Computed Redesign of a Nanobody against a CARD Domain-Containing Protein from Caenogastropoda

The most distinctive residue of the site was the target's Phe89, an exposed aromatic ring near the end of a helix. In the starting model it was touched by several binder residues at once, among them Val33 and Ala35 in CDR1, Phe37 in the framework, and Ala94 and Ser96 in CDR3. Around it lay a greasy patch of the target that included Trp7, Leu10, Pro66, Phe69 and Leu88. To one side stood an acidic pair, Glu77 and Glu78, which faced CDR2 of the binder. The target was a CARD domain-containing protein from Caenogastropoda, and the chain shown may be one domain of it. The binder was a nanobody of 121 residues. Structures and binding outcomes alike were computed by a prediction model; no assay measured any of them. Each step below was built on the best design so far, called the template. Residues are numbered straight along each chain as shown, not by an antibody scheme.

Target sequence: MAGTGVWIRLLERHRARLTKDPDMNRVVPKLIKRGFFSNVEERQLASVPDASERTDLVLDKLSRDPDAFRGFCMTLEECAPHLLTELLFDRGGKNSFTF

Starting binder sequence, the first template: EVQLVESGGGLVQAGGFLRLSCELRGSLGSIAVMAWFRQAPGKEREFVAGMDWRTGKTEFVKGRFTISRDNAKSTVYLQMSSLKPEDTAIYFCARSDLNLGSDSISILEYWGRGTQVTVSS

Structure prediction before any mutation:
């Protein structure tokens, strides 16, 4: 396991959880408004009808772009702090984040 | 050098209350989330309450338990009320640091040694 991309590993560990979480429907639009996506990328996301699949593509962007990941953390603090807690403690347990 | 020191645990009667303290030693500048977890014998460690450090927003599993902080004392608290025997566990203060500045990202976890809470019937 490579160590230089710690946020990449945490995103991968939590991918299934994040793509299924309804709070991401609120988080993703706010993240896009922060300006980390090009016009081409936004059009590509808009062409995907399934919200879970769109979130999946957003997570791919976060893995590639550390600035986008920084924006994601700030967005979570604003509107879904339980998800930030889950990622940062990297526990992954079945009942770790029963809020 | 970061160190979390819990205190305030002990034996308490059902229906009682207790305030746990977590003293934060070392640099505080990178804290993203402070949390309390607990672990009862034979069970997995579970989240109890948390606080986003930058915004002050709190999260908790039970309304009987709340997290707060005193910046002047560099201390985080868990206020526990209406305690039940099922709340008997070791309570851990936990800290997550997130460094988002500069050219790299780092994410670190720190845990206290825990403090025992025993609620008798």
């Amino acid at each position: 396991m490579a160590g230089t991309g710690v946020w990449i590993r945490l995103l991968e560990r939590h991918r299934a959880r994040l793509t299924k979480d309804p709070d991401m429907n609120r988080v993703v639009p706010k993240l896009i408004k922060r300006g980390f996506f090009s016009n081409v990328e936004e059009r590509q996301l808009a062409s995907v009808p399934d919200a879970s699949e769109r979130t999946d593509l957003v997570l791919d962007k976060l893995s590639r772009d550390p600035d986008a990941f920084r924006g994601f953390c700030m967005t979570l603090e604003e509107c879904a702090p339980h998800l930030l807690t889950e990622l940062l403690f990297d526990r992954g347990g079945k009942n770790s984040f029963t809020f | 050098e970061v160190q979390l020191v819990e205190s305030g645990g002990g034996l308490v009667q059902a229906g009682g209350f207790l305030r746990l303290s977590c003293e934060l030693r070392g640099s505080l500048g990178s804290i993203a989330v402070m949390a309390w977890f607990r672990q009862a014998p034979g069970k997995e460690r579970e989240f109890v309450a948390g606080m986003d450090w930058r915004t002050g927003k709190t999260e908790f599993v039970k309304g009987r338990f709340t997290i707060s902080r005193d910046n002047a004392k560099s201390t985080v608290y868990l206020q526990m009320s209406s305690l039940k025997p099922e709340d008997t566990a070791i309570y851990f203060c936990a800290r997550s640091d997130l460094n988002l500045g500069s050219d790299s990202i780092s994410i670190l976890e720190y845990w206290g040694r825990g403090t025992q809470v025993t609620v008798s019937s």

1. When D52T/I105V was put into the binder, predicted affinity for the target rose. Asp52 in CDR2 had sat beside the target's Glu77, two negative charges close together. Thr52 still touched Glu77 and also reached Pro81. In CDR3, Val105 kept all of Ile105's neighbours: Trp7, Pro66 and Phe69. Removing the like charge may have helped, but the predicted pose also shifted and the two edits were not separated. Both were carried into the template.

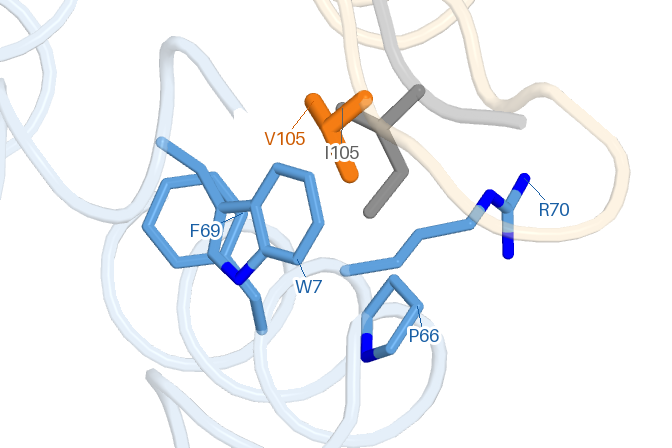
Close-up of I105V, with the old side chain in gray, the new one in orange, and the target's Trp7, Pro66, Phe69 and Arg70 in blue. Each close-up shows one of several predicted models, with close polar atoms joined by dashes; the discussion ignores those that don't recur across predictions.

2. For V33N/S96F, the model expected binding to fall steeply. In the template, Val33 of CDR1 nestled against the target's Leu84, Thr85 and Phe89, while Ser96 of CDR3 touched Leu88 and Phe89 and hydrogen-bonded to the backbone of Leu88. With both edits present, the model could not place the binder with any confidence, so there were no new contacts to interpret. A polar asparagine in a greasy spot was one plausible cause, the bulk of phenylalanine another. The template was unchanged.

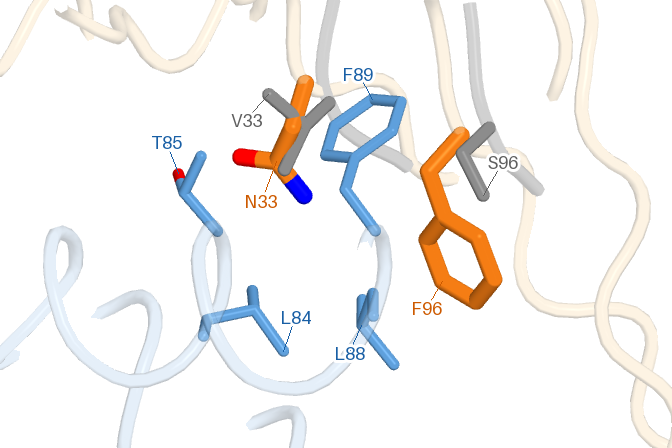
Close-up of V33N and S96F with the target's Leu84, Thr85, Leu88 and Phe89.

3. With T55Y/L100G in place, the predicted interface was likely about equal to that of the template. Thr55 in CDR2 had touched the target's Glu77 and hydrogen-bonded to its backbone; Tyr55 gave up that bond but lay against both Glu77 and Glu78. In CDR3, Leu100 had rested on Arg70. Gly100 had no side chain to do so, though its backbone formed a hydrogen bond to Arg70. These losses and gains may simply have offset one another. Neither edit was kept.

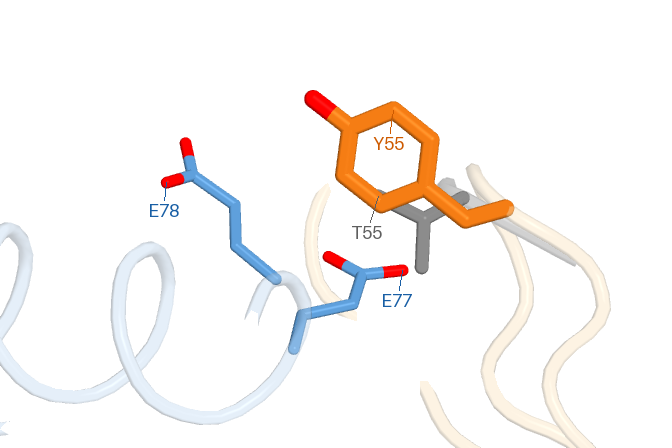
Close-up of T55Y with the target's Glu77 and Glu78.

4. With V33N/E109N swapped in, the binder ended up far weaker by prediction. Asn33 gained a hydrogen bond to the target's Thr85 and still touched Phe89, but lost Val33's contact with Leu84. In CDR3, Asn109 kept Glu109's contact with Phe89 and added a hydrogen bond to the backbone of Leu88, a bond that Ser96 lost. The new polar bonds evidently did not compensate in the model, perhaps because asparagine suits a greasy surface less well than valine. The template stood.

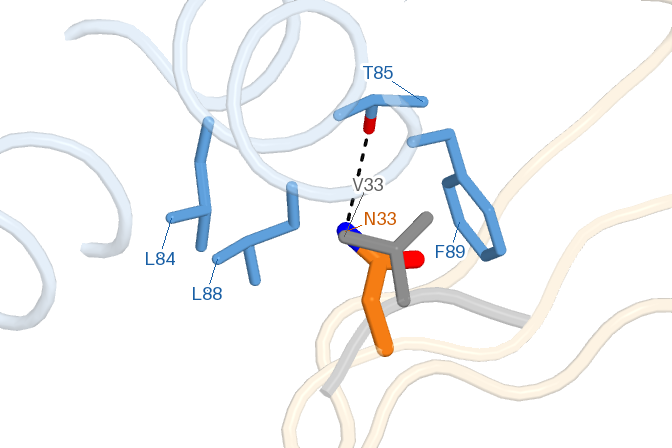
Close-up of V33N with the target's Leu84, Thr85, Leu88 and Phe89.

5. The S96V variant showed essentially unchanged predicted binding. Ser96 had touched the target's Leu88 and Phe89 and hydrogen-bonded to the backbone of Leu88. Val96 kept both neighbours but could not make the bond. Valine's greasier side chain may have made up for that loss. Elsewhere, the binder's Trp111 lost its contact with the target's Phe97. Serine stayed in the template.

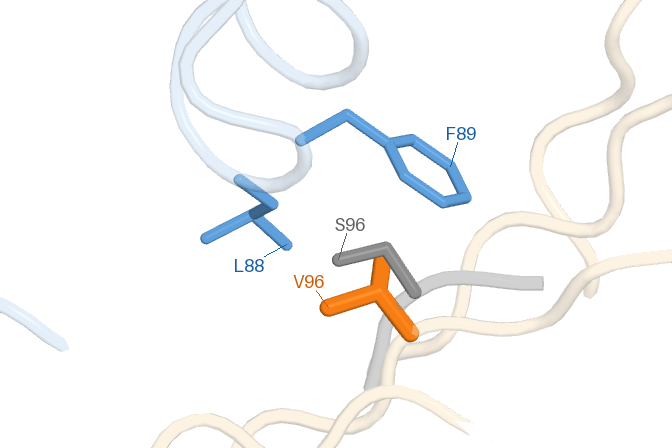
Close-up of S96V with the target's Leu88 and Phe89.

6. R54D/V105T was expected to weaken binding severely. Arg54 in CDR2 had formed salt bridges with the target's Glu77 and Glu78. Asp54 kept a backbone hydrogen bond to Glu77 but set a negative charge beside it. In CDR3, Thr105 kept Val105's contacts with Trp7 and Phe69 and lost the one with Pro66. The reversed charge at position 54 was a likely contributor, although the pair was never split. Both edits were dropped.

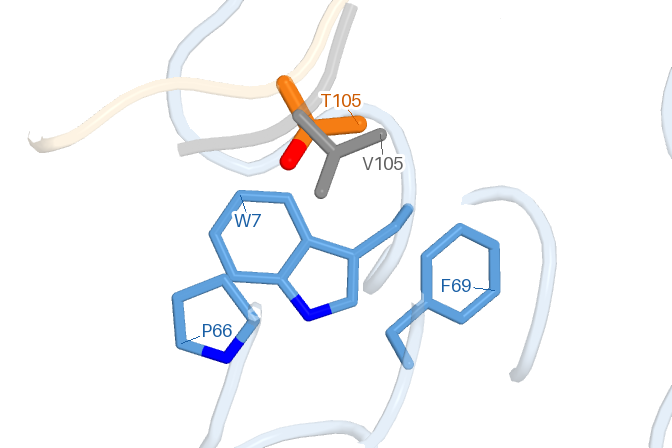
Close-up of V105T with the target's Trp7, Pro66 and Phe69.

7. When L100V/S104G was put into the binder, predicted affinity for the target rose. Both positions lie in CDR3. Leu100 had touched only the target's Arg70, whereas Val100 reached Pro66 as well. Ser104 had rested on Trp7, and Gly104 was left with only faint contact with Trp7 and Pro66. The added Pro66 contact may have outweighed what the glycine gave up, but the edits were made together and their shares are unknown. Both joined the template.

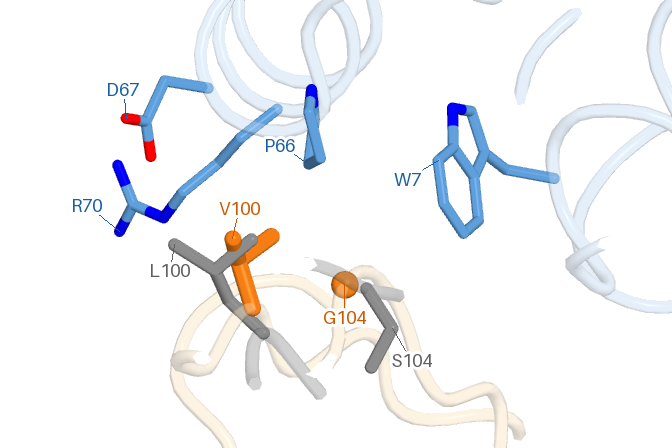
Close-up of L100V and S104G with the target's Trp7, Pro66, Asp67 and Arg70.

8. For S96M, the model expected binding to hold about level. Met96 kept Ser96's contacts with the target's Leu88 and Phe89 but lost the hydrogen bond to the backbone of Leu88, just as valine had. Around it, the binder's Val33 gained contact with Leu88, while Glu59 lost its hydrogen bond to Thr85 and Trp111 its contact with Phe89. A greasy side chain again seemed an adequate substitute for the serine. The template kept Ser96.

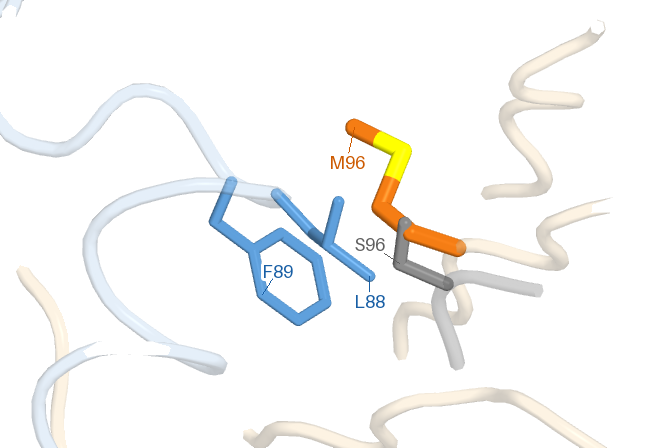
Close-up of S96M with the target's Leu88 and Phe89.

9. With T55D in place, the predicted interface was likely about equal to that of the template. Thr55 had touched the target's Glu77 and hydrogen-bonded to its backbone. Asp55 lost both and placed a negative charge near that glutamate. The binder's Ile31 and Leu98 also let go of Arg70. On charge alone a loss would have been reasonable, and the contacts do not explain why none was predicted. Thr55 remained.

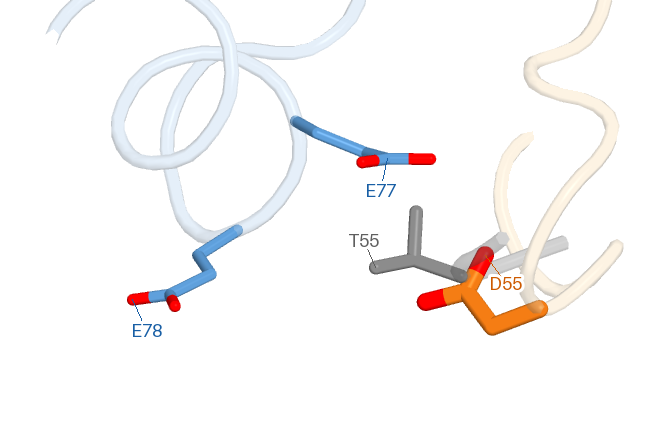
Close-up of T55D with the target's Glu77 and Glu78.

10. With K57I/S96D swapped in, the binder ended up far weaker by prediction. In CDR2, Ile57 kept Lys57's contacts with the target's Glu78 and Pro81 but not its positive charge. In CDR3, Asp96 still touched Leu88 and Phe89, exchanging the hydrogen bond to the backbone of Leu88 for one to the backbone of Phe89. CDR2 also lost hydrogen bonds from Arg54, Thr55 and Glu59. Both edits made the binder more negative opposite an acidic target surface, which may have contributed. Neither was adopted.

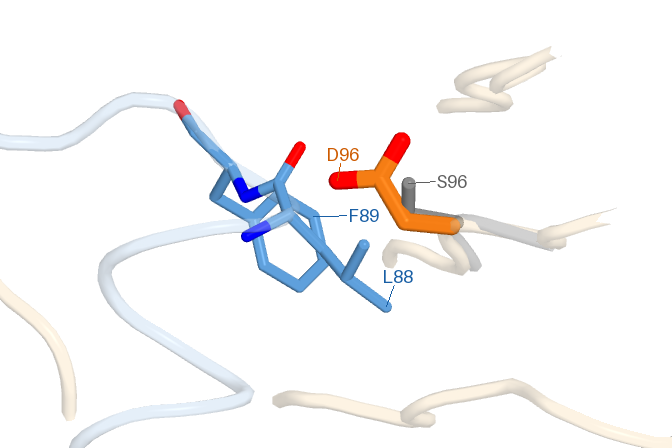
Close-up of S96D with the target's Leu88 and Phe89.

11. The A94L variant showed poorer predicted binding. Ala94, in CDR3, touched the target's Phe89, and so did Leu94, so the direct contact survived. What disappeared was the contact between the binder's Trp111 and the same Phe89. The larger leucine may have crowded its surroundings, although the contacts alone cannot confirm it. The template kept alanine.

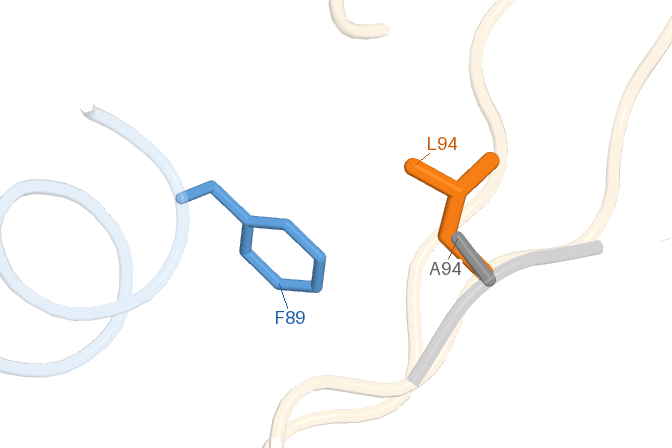
Close-up of A94L with the target's Phe89.

12. V33W/E109W was expected to weaken binding severely. Trp33 kept the target's Thr85 and Phe89, added Leu88 and a hydrogen bond to Thr85, and lost Leu84. Glu109 had made only slight contact with Leu88 and Phe89, whereas Trp109 spread over Val6, Leu10, Phe89 and Phe97 and hydrogen-bonded to the backbone of Leu88. The contact list thus grew while the prediction worsened. Two bulky rings may have been costly to fit, but this remains a guess. The template was unchanged.

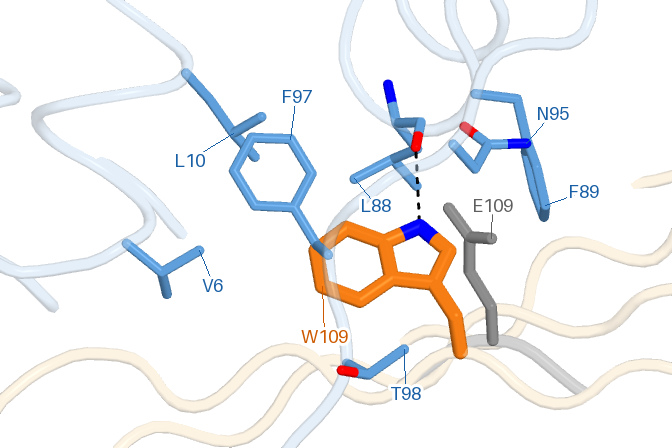
Close-up of E109W with the target's Val6, Leu10, Leu88, Phe89, Asn95, Phe97 and Thr98.

13. When V105I was put into the binder, predicted affinity for the target held about level. This edit restored the starting residue. Ile105 touched the target's Trp7, Pro66 and Phe69, exactly as Val105 did, while the binder's Val100 lost its contact with Pro66. The two side chains are similarly greasy and differ little in size, which fits the even result. Val105 stayed.

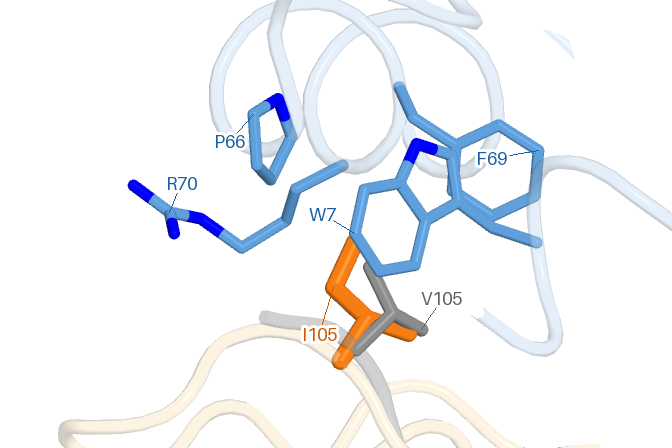
Close-up of V105I with the target's Trp7, Pro66, Phe69 and Arg70.

14. For E59D/I107K, the model expected binding to fall. In CDR2, Asp59 kept Glu59's contact with the target's His82 but lost the hydrogen bond to Thr85. In CDR3, Ile107 had lain against Leu88; Lys107 did the same, reached Leu10 and hydrogen-bonded to the backbone of Leu88. A charged lysine among leucines may have been unfavourable despite these gains, but the edits were not tested apart. The template kept Glu59 and Ile107.

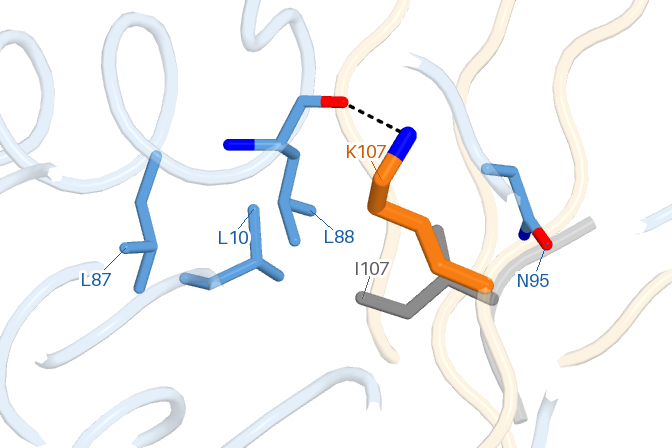
Close-up of I107K with the target's Leu10, Leu87, Leu88 and Asn95.

15. With V33D/I107N in place, the predicted interface was likely far worse than that of the template. Asp33 hydrogen-bonded to the target's Thr85 and still touched Phe89, but lost Leu84. Asn107 made only faint contact with Val6, Leu10 and Leu88, where Ile107 had sat firmly on Leu88. Two greasy side chains had been replaced by polar ones, a likely though unseparated cause. Both edits were set aside.

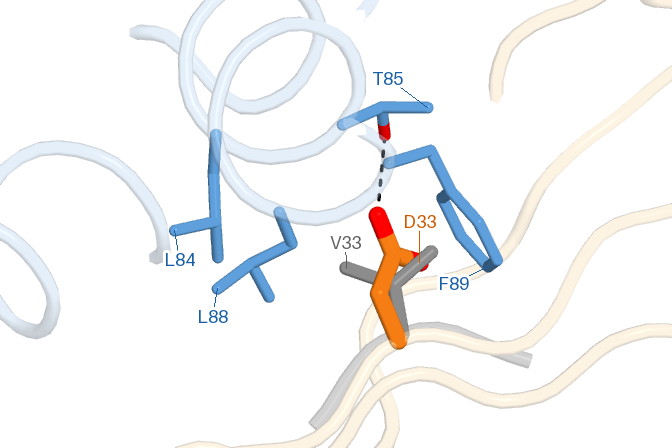
Close-up of V33D with the target's Leu84, Thr85, Leu88 and Phe89.

16. With S96V swapped in, the binder ended up stronger by prediction. The same edit had been neutral in step 5, before L100V/S104G entered the template. As then, Val96 kept the target's Leu88 and Phe89 and gave up the hydrogen bond to the backbone of Leu88. This time the binder's Phe47 gained Arg91, Arg54 gained Met74, and Lys57 gained a hydrogen bond to the backbone of Glu78, while Ile31 lost Arg70 and Met74. The contacts do not settle why the outcome differed. Val96 entered the template.

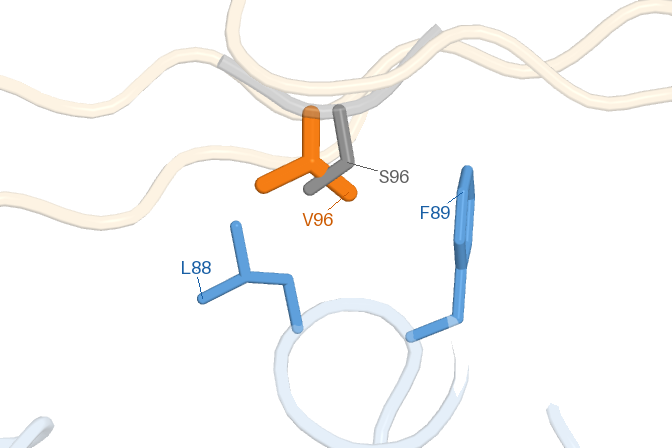
Close-up of S96V with the target's Leu88 and Phe89.

17. The R95F/I107M variant showed poorer predicted binding. Arg95 in CDR3 had only grazed the target's Phe89, and Phe95 did no more. Ile107 now touched Val6, Trp7, Phe69 and Leu88; Met107 kept Leu88, gained Leu10 and lost the other three. The binder's Phe47 also lost Thr85. The narrower reach of methionine may have mattered, though the edits came as a pair. The template did not change.

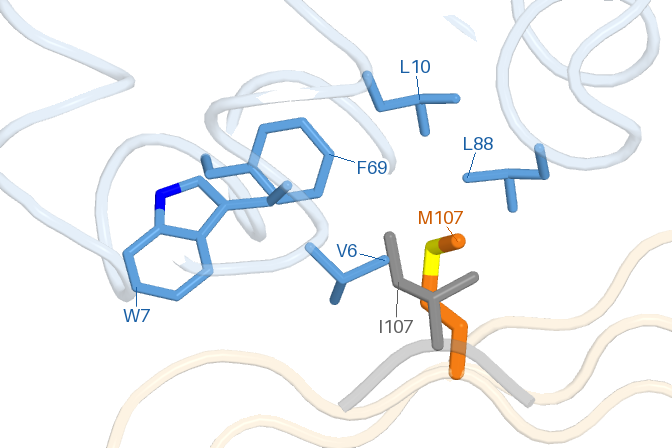
Close-up of I107M with the target's Val6, Trp7, Leu10, Phe69 and Leu88.

18. V96I/V105I was expected to weaken binding severely. Ile96 kept Val96's contacts with the target's Leu88 and Phe89, and Ile105 kept Val105's with Trp7, Pro66 and Phe69. Elsewhere, the binder's Val100 lost Pro66 and Lys57 lost its hydrogen bond to the backbone of Glu78. V105I alone had been neutral on an earlier template, so suspicion falls on V96I or on the combination, but the contacts do not explain so large a drop. Both valines stayed.

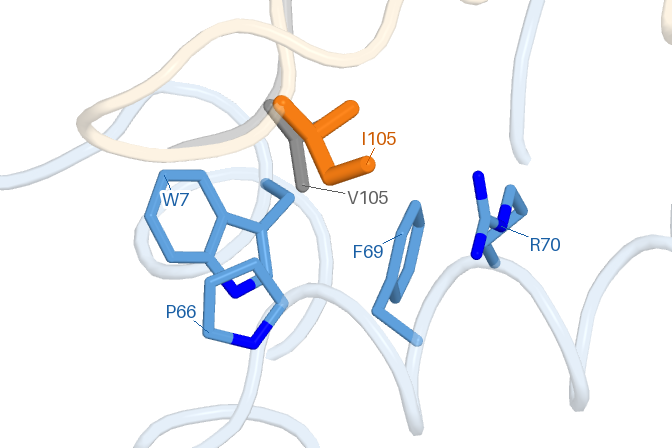
Close-up of V105I with the target's Trp7, Pro66, Phe69 and Arg70.

19. When T55F was put into the binder, predicted affinity for the target fell. Phe55 touched the target's Glu77 and Glu78 but lost Thr55's hydrogen bond to the backbone of Glu77. Nearby, Lys57 let go of Glu78, and Ile107 of Trp7 and Phe69. A greasy ring beside two acidic residues may have been a poor match. Thr55 was retained.

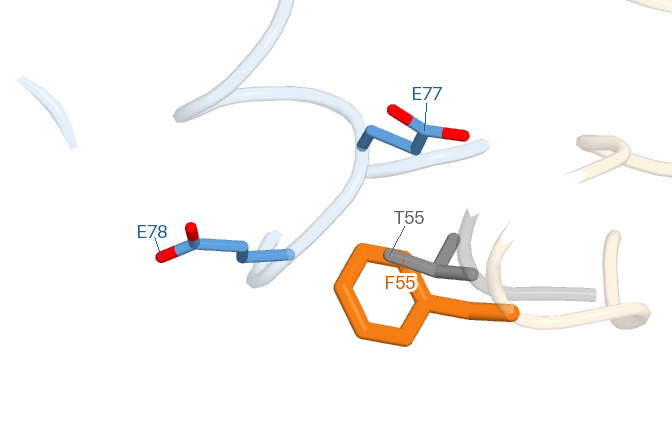
Close-up of T55F with the target's Glu77 and Glu78.

The best design overall was therefore the template from step 16, which carried D52T, S96V, L100V, S104G and I105V. It was predicted to bind far better than the starting design, with a confidently modelled interface.

Final binder sequence: EVQLVESGGGLVQAGGFLRLSCELRGSLGSIAVMAWFRQAPGKEREFVAGMTWRTGKTEFVKGRFTISRDNAKSTVYLQMSSLKPEDTAIYFCARVDLNVGSDGVSILEYWGRGTQVTVSS

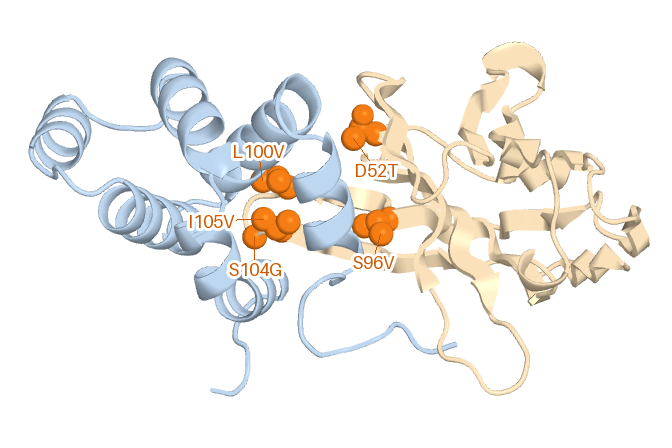
The whole final complex, with the target in pale blue, the binder in pale orange, and the side chains that differ from the start as orange spheres.

Taken together, the predictions favored a binder that set a snug, greasy surface against the target's Phe89 and Leu88 and a positive one against Glu77 and Glu78. At position 33 they favored valine: asparagine, aspartate and tryptophan all accompanied severe losses, though always alongside a second edit. Position 94 favored small alanine over leucine. Position 96 favored valine, with serine and methionine workable; phenylalanine, aspartate and isoleucine appeared only in failing pairs. Position 105 accepted valine or isoleucine against Trp7, Pro66 and Phe69, and position 107 favored isoleucine, since lysine, asparagine and methionine each came with a loss, again in pairs.

In CDR2, Arg54 and Lys57 supplied the positive charge that suits the acidic pair, and the designs that replaced either one fared far worse, with a partner edit each time. Threonine served well at position 55, where tyrosine (paired with L100G) and aspartate were neutral and phenylalanine was worse. Threonine at 52, valine at 100 and glycine at 104 belonged to improved designs, but their separate contributions remain unknown.

The predictions advised against polar or very bulky side chains in the greasy centre and against giving up positive charge opposite the glutamates, although T55D showed that one added negative charge need not be costly. They also warned against counting contacts: several edits kept or gained them and still lost predicted affinity.